The nanobody covered a helical surface of a cyclase from the Bacteroidota/Chlorobiota group, where a hydrophobic patch lay among acidic side chains and lysines. The structures and effects described here are a model's predictions, plausible but untested by experiment.

Target sequence: MPTVVMRHKVGDFDTWMTGHSDRVEIFSQFGTSFQTFQDTDDPNSIVLVAEVTDMAKMQEVLGDPEVMQKVAIEKHTVILPVVVSMPVAV

Starting nanobody: QVQLVETGGGLVQPGGSLRLSCTASGFNFRLNLMYWVRQAPGKGLEWLSEISFGGGYISYADSVKGRFTISRDNAKNTLYLQMNSLQPDDTAVYFCAKDKKGVTTGNDENYYWGQGTQVTVSS

Folding the sequences together gives this model.
């Protein structure tokens, strides 16, 4: 169950935060939890850290235009790219 | 197959209230934007309200803002519209809608609709 890190900019943090309940529904499809972090110098720079149980489902859900285009970008001001980071094997 | 079934319409006096329900099946309700739309006799469609997956985005047409409340219960695959302070010009067939999979441009042909439920406000 990897920890996955997702980072992106937003156009308006307060608007983006109204979307938290939408992100709960989204992440519940492929993970057990997530945490939200805001950059200490740029309030519009966001990191999400998720415990992912289904990587294939994550790709499907985050690739769905209804999820990314119509909600994340248009309603919640997400600015592409969303950069996804995986654990490094050491 | 996608199915949307509206219920809860009826005859009500001005100032009254109704609660509409839309039961959904055949798709992942949790990850679909849902809409309420109405069509008054002899008129075009009026888009009333939109709700996102977990309610993080909700919008209303000016004609119903403050009187109507959209909500959803994702565990029951059900969309709701609470309608208060009903007036005669709220008389219409009310539909719930979802878009078809893919990028949409707001055309009616890009949506699935229920059969609708009649609301009549007599004055």
């Amino acid at each position: 169950m990897p920890t996955v890190v997702m980072r992106h900019k937003v156009g308006d943090f307060d608007t983006w935060m109204t979307g938290h309940s939408d992100r709960v529904e989204i992440f519940s499809q492929f993970g057990t939890s997530f945490q939200t972090f805001q950059d200490t110098d740029d309030p519009n720079s966001i990191v999400l850290v998720a415990e992912v149980t289904d990587m294939a489902k994550m790709q499907e859900v985050l690739g769905d235009p209804e999820v990314m285009q119509k909600v994340a970008i248009e309603k919640h001001t997400v600015i592409l790219p969303v950069v996804v980071s995986m654990p490094v094997a050491v | 197959q996608v199915q949307l079934v509206e219920t809860g319409g009826g005859l009500v006096q001005p100032g009254g209230s109704l609660r509409l329900s839309c039961t959904a099946s055949g798709f992942n309700f949790r990850l679909n934007l849902m809409y309420w739309v109405r069509q008054a006799p002899g008129k075009g469609l009026e888009w009333l309200s939109e709700i996102s997956f977990g309610g993080g985005y909700i919008s209303y047409a000016d004609s119903v803002k403050g009187r109507f409340t959209i909500s959803r219960d994702n565990a029951k695959n059900t969309l709701y519209l609470q309608m208060n302070s009903l007036q005669p010009d709220d008389t219409a067939v009310y539909f719930c809608a979802k878009d078809k999979k893919g990028v949409t441009t707001g055309n009616d042909e890009n949506y699935y609709w229920g059969q609708g439920t009649q609301v009549t406000v007599s004055s």

Numbering is sequential along each chain and follows no antibody scheme. The binder's L31, L33 and F53 covered the patch, formed by target I26, V61, V67 and V71, while CDR2 hydrogen-bonded around target D22. Each step altered the parent, the best nanobody up to that point.

## Step 1: Y57->T

Y57->T in CDR2 was predicted to be deleterious. The tyrosine had rested against target K75, and a short, branched threonine probably could not replace that surface. The variant had no reliable placement on the target.

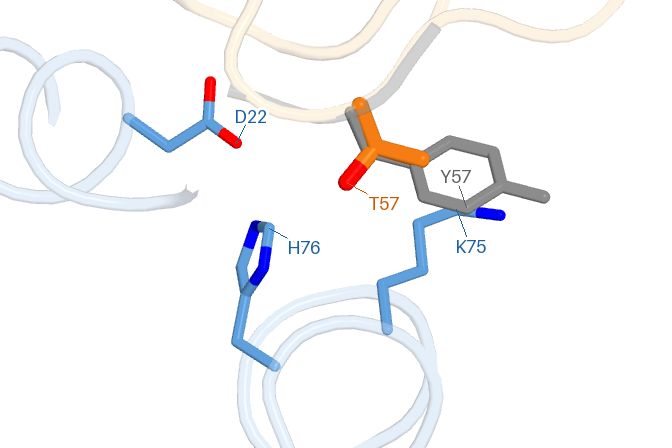
Y57->T beside target D22, K75 and H76, with the old side chain gray, the new one orange and target residues blue. Each close-up shows one of several predicted models, with close polar atoms joined by dashes; the text counts only contacts that most of the models share.

## Step 2: E50->Y and F53->Y

Together, E50->Y and F53->Y in CDR2 made binding much less likely, by the model, which settled on no pose. E50 had formed a salt bridge with target K75, and F53 had lain against target D22, E25, I26, E66, V67 and V71. Losing the charge or pushing a hydroxyl into the patch could each have been responsible.

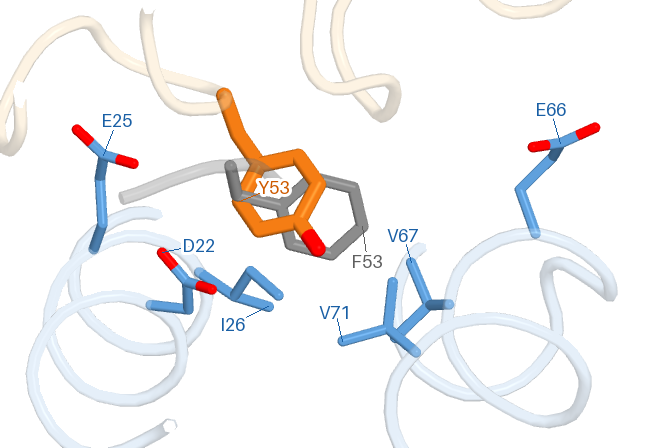
F53->Y among target D22, E25, I26, E66, V67 and V71.

## Step 3: G54->H

G54->H in CDR2 was predicted to be strongly deleterious. The glycine backbone had hydrogen-bonded to target S21 and D22. So close an approach may have left no room for an imidazole, though there was no dependable complex to inspect.

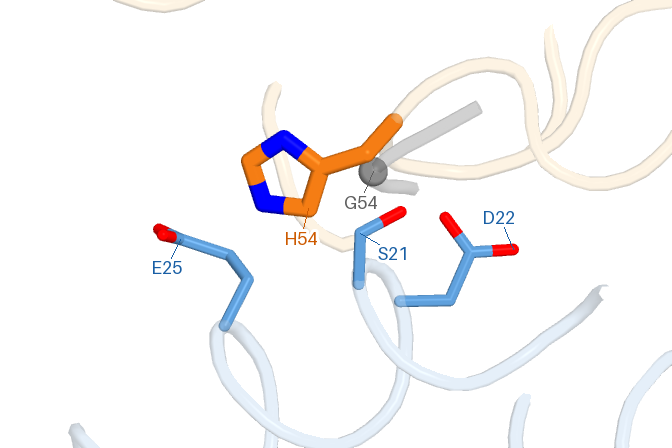
G54->H beside target S21, D22 and E25.

## Step 4: S52->N and T104->W

Pairing S52->N in CDR2 with T104->W in CDR3 was predicted to be highly deleterious. S52 had hydrogen-bonded to target D22, whereas T104 had no consistent partner. That made the serine the more obvious suspect, but the variant's pose was uncertain and the pair could not separate the effects.

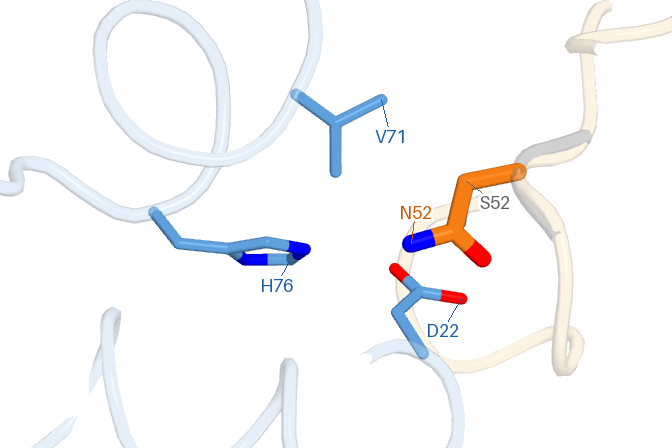
S52->N laid onto the parent's pose, with target D22, V71 and H76.

## Step 5: S52->K

With S52->K, the modelled nanobody was far less likely to bind, and no clear pose emerged. Lysine could in principle pair with target D22, but it was probably too long for the space from which the serine had made its hydrogen bond.

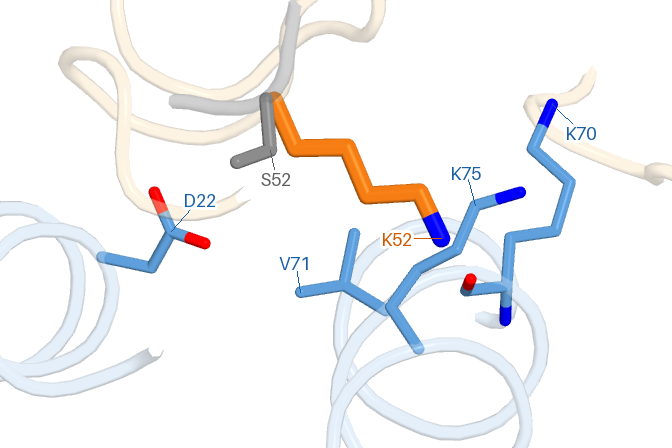
S52->K laid onto the parent's pose, with target D22, K70, V71 and K75.

## Step 6: E50->L and F53->M

The prediction for E50->L with F53->M was strongly deleterious. Leucine could not keep the salt bridge to target K75, and flexible methionine may have been a poor substitute for a flat ring on the hydrophobic patch. The complex was poorly defined, and neither substitution could be blamed alone.

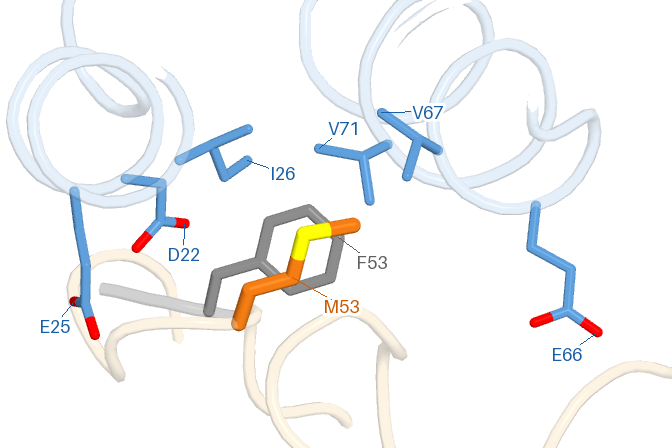
F53->M among target D22, E25, I26, E66, V67 and V71.

## Step 7: G54->Y

G54->Y made binding much less likely in the model and left the placement unresolved. As with histidine, a bulky ring presumably kept the loop's backbone from reaching target S21 and D22.

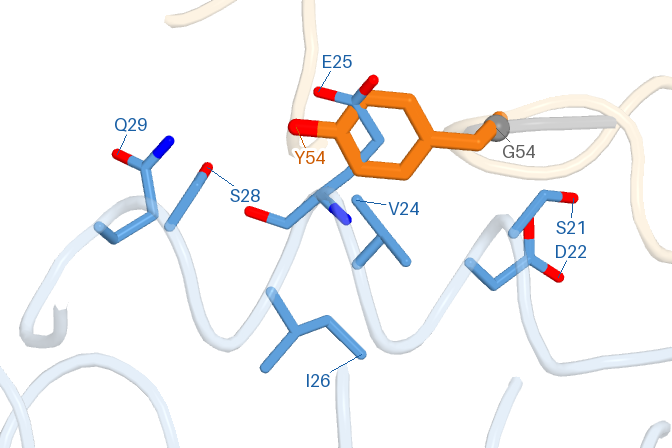
G54->Y laid onto the parent's pose, with target residues including S21, D22, E25 and I26.

## Step 8: S52->N

S52->N alone was predicted to be strongly deleterious, so step 4 had not needed the tryptophan to fare badly. Again there was no trustworthy pose. Asparagine can donate hydrogen bonds, which suggested that serine's size and geometry mattered in reaching target D22.

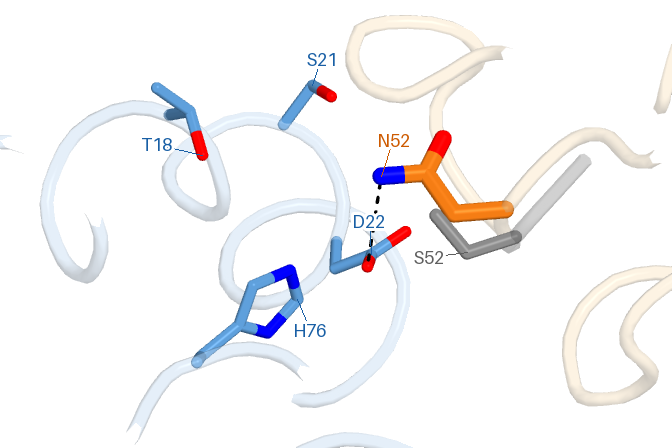
S52->N beside target T18, S21, D22 and H76.

## Step 9: Y57->G

Y57->G was less likely to bind, by the model. Where the ring had lain against target K75, glycine only grazed target D22, K75 and H76. This fitted the threonine result, since an aromatic face can cover a lysine's long side chain as small residues cannot.

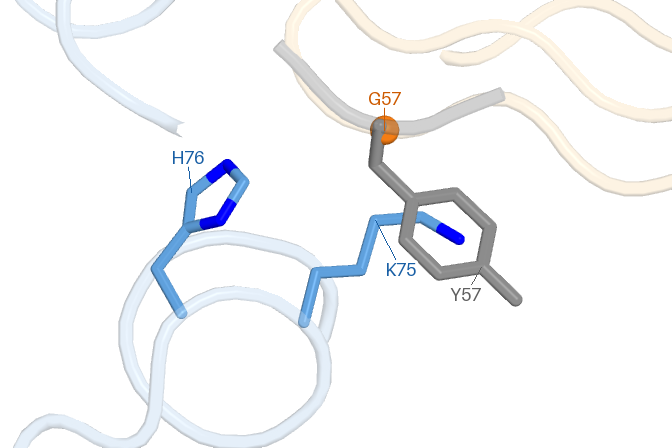
Y57->G beside target K75 and H76.

## Step 10: G106->Y

G106->Y in CDR3 was predicted to be beneficial and was carried forward. Neither residue touched the target consistently at this stage, so the contacts did not explain the gain. Replacing glycine may have restrained the loop.

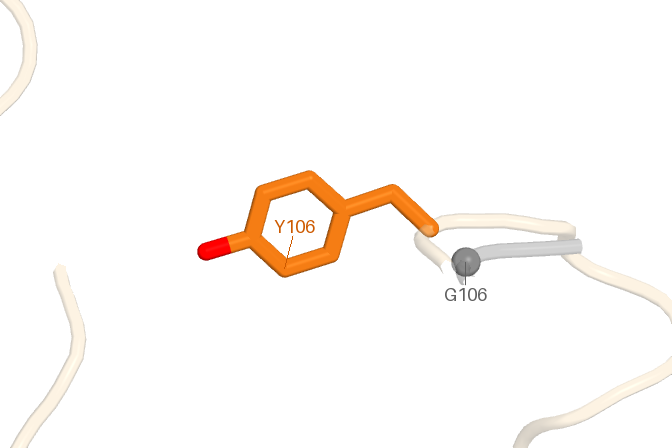
G106->Y, with no target residue near enough to draw.

## Step 11: Y57->D

On the new parent, Y57->D was predicted to be severely deleterious, with no convincing pose. Aspartate offered target K75 an opposite charge but removed the ring that had covered it. It may also have been repelled by nearby target D22.

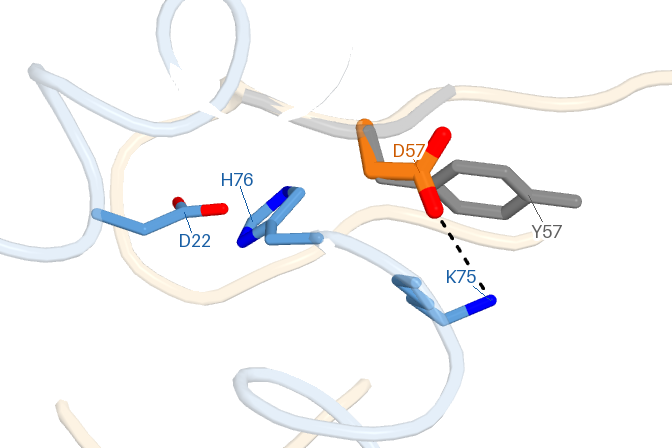
Y57->D beside target D22, K75 and H76.

## Step 12: G54->A

G54->A made binding more likely, by the model, and joined the parent. Alanine kept the backbone hydrogen bond to target D22 and packed against target S21 instead of bonding to it. Elsewhere, binder G56 and N74 lost their hydrogen bonds to target S21 and E25, respectively, and binder K101 lost its salt bridge to target D64. A methyl apparently fitted where rings had not, though the contacts did not fully account for the gain.

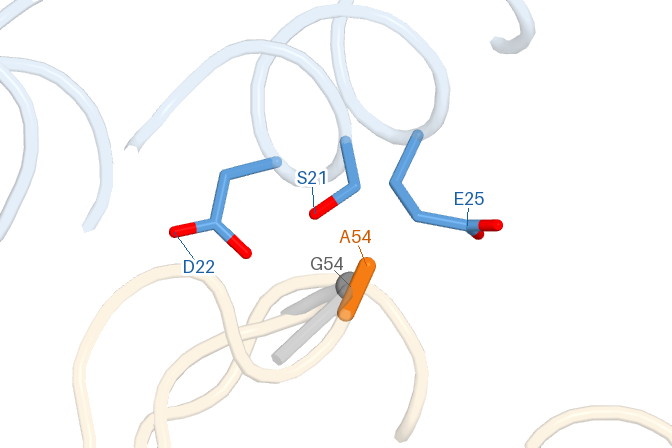
G54->A beside target S21, D22 and E25.

## Step 13: L33->Y and T104->V

Combining L33->Y in CDR1 with T104->V was predicted to be strongly deleterious. L33 had nestled against target E66, K70, V71 and K75, its backbone bonded to E66, and T104 by now touched target Q69 and K70. Crowding by tyrosine or loss of the threonine hydroxyl could have contributed, but the variant could not be placed reliably.

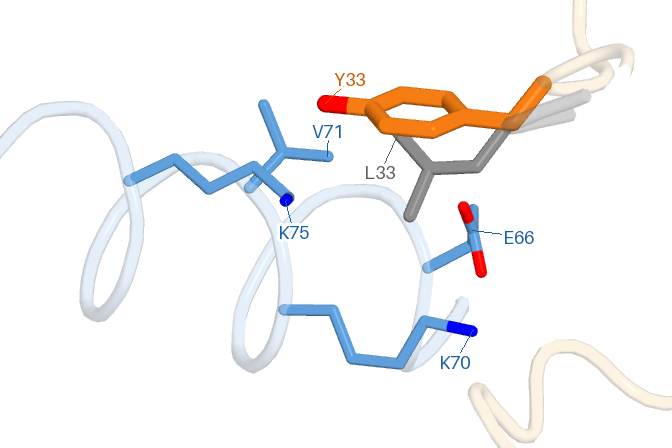
L33->Y among target E66, K70, V71 and K75.

## Step 14: R30->N and K101->P

R30->N in CDR1 with K101->P in CDR3 was predicted to be beneficial, and both were kept. The arginine's salt bridge to target E25 gave way to a hydrogen bond and packing against the same residue. Binder position 101 had no persistent contact before or after, although proline may have stiffened the loop. The credit belonged to the pair.

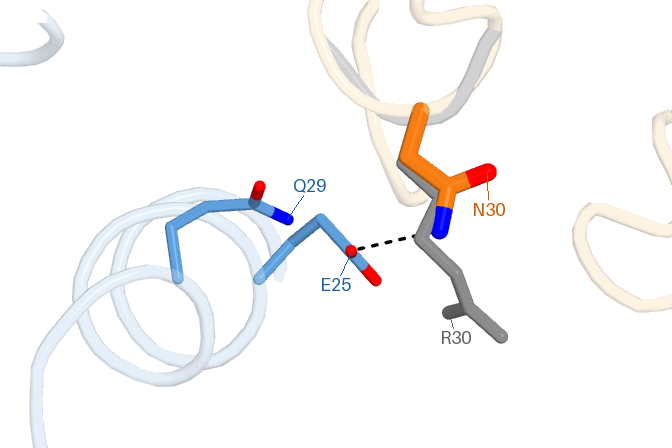
R30->N beside target E25 and Q29.

## Step 15: A54->G

The reversion A54->G was predicted to be roughly neutral, and the parent kept alanine. Hydrogen bonds returned from binder G54 and G56 to target S21 and from binder N74 to target E25, while binder N30 stopped packing on E25. These trades seemed to balance, leaving alanine no clear advantage in this background.

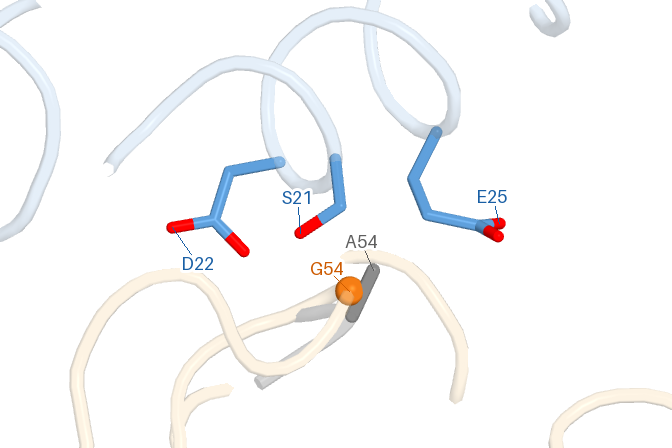
A54->G beside target S21, D22 and E25.

## Step 16: D99->Y

D99->Y in CDR3 left the nanobody far less likely to bind, by the model. The aspartate had formed a salt bridge with target K70 despite lying near the like charge of target E66. Tyrosine still packed against both, and binder T104 gained a backbone hydrogen bond to K70. The lost ion pair apparently outweighed that bond and any relief from repulsion.

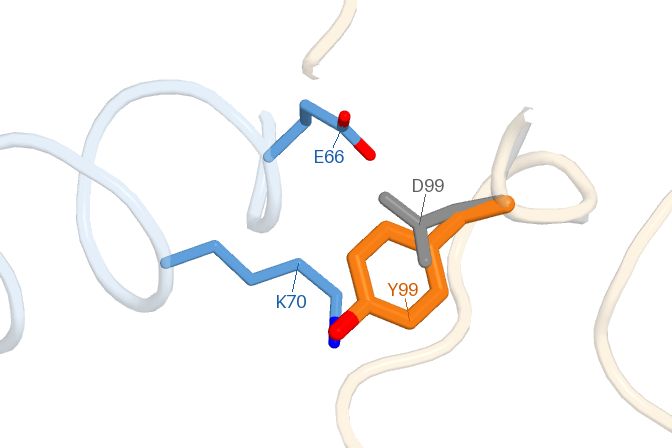
D99->Y beside target E66 and K70.

## What the target favored

The best design came from step 14 and carried R30->N, G54->A, K101->P and G106->Y. It was predicted to be far more likely to bind than the start, with a confidently modelled interface.

Final nanobody: QVQLVETGGGLVQPGGSLRLSCTASGFNFNLNLMYWVRQAPGKGLEWLSEISFAGGYISYADSVKGRFTISRDNAKNTLYLQMNSLQPDDTAVYFCAKDKPGVTTYNDENYYWGQGTQVTVSS

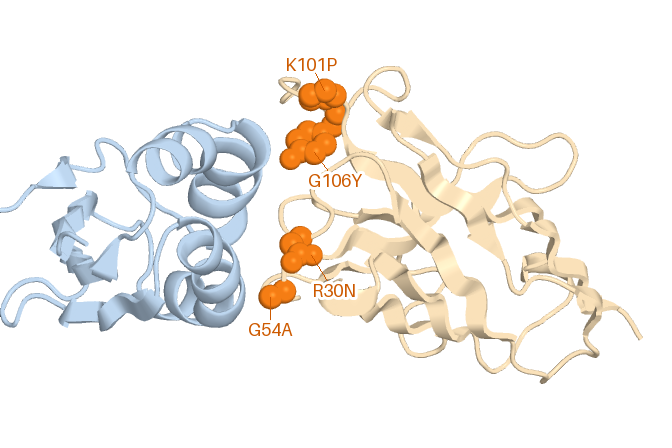
The whole final complex, with the target pale blue, the binder pale orange and side chains that differ from the start as orange spheres.

Above all, the predictions favored a compact CDR2 around target D22: serine at binder position 52, glycine or alanine at 54, and backbone hydrogen bonds from 53 through 56. Binder L31, L33 and F53 covered the hydrophobic patch, although L31 was never varied and the others changed only in pairs. The amides of binder N28 and N30 served target Q29 and E25.

Target K70 and K75 were each met by an acid and an aromatic ring. For K75 these were binder E50 and Y57. For K70 they were binder D99 and Y106, which in the final complex lay against the lysine and hydrogen-bonded to target E74. The predictions favored keeping this arrangement and avoiding larger side chains at binder position 52, rings at 54, small or acidic residues at 57, and tyrosine in place of the acid at 99.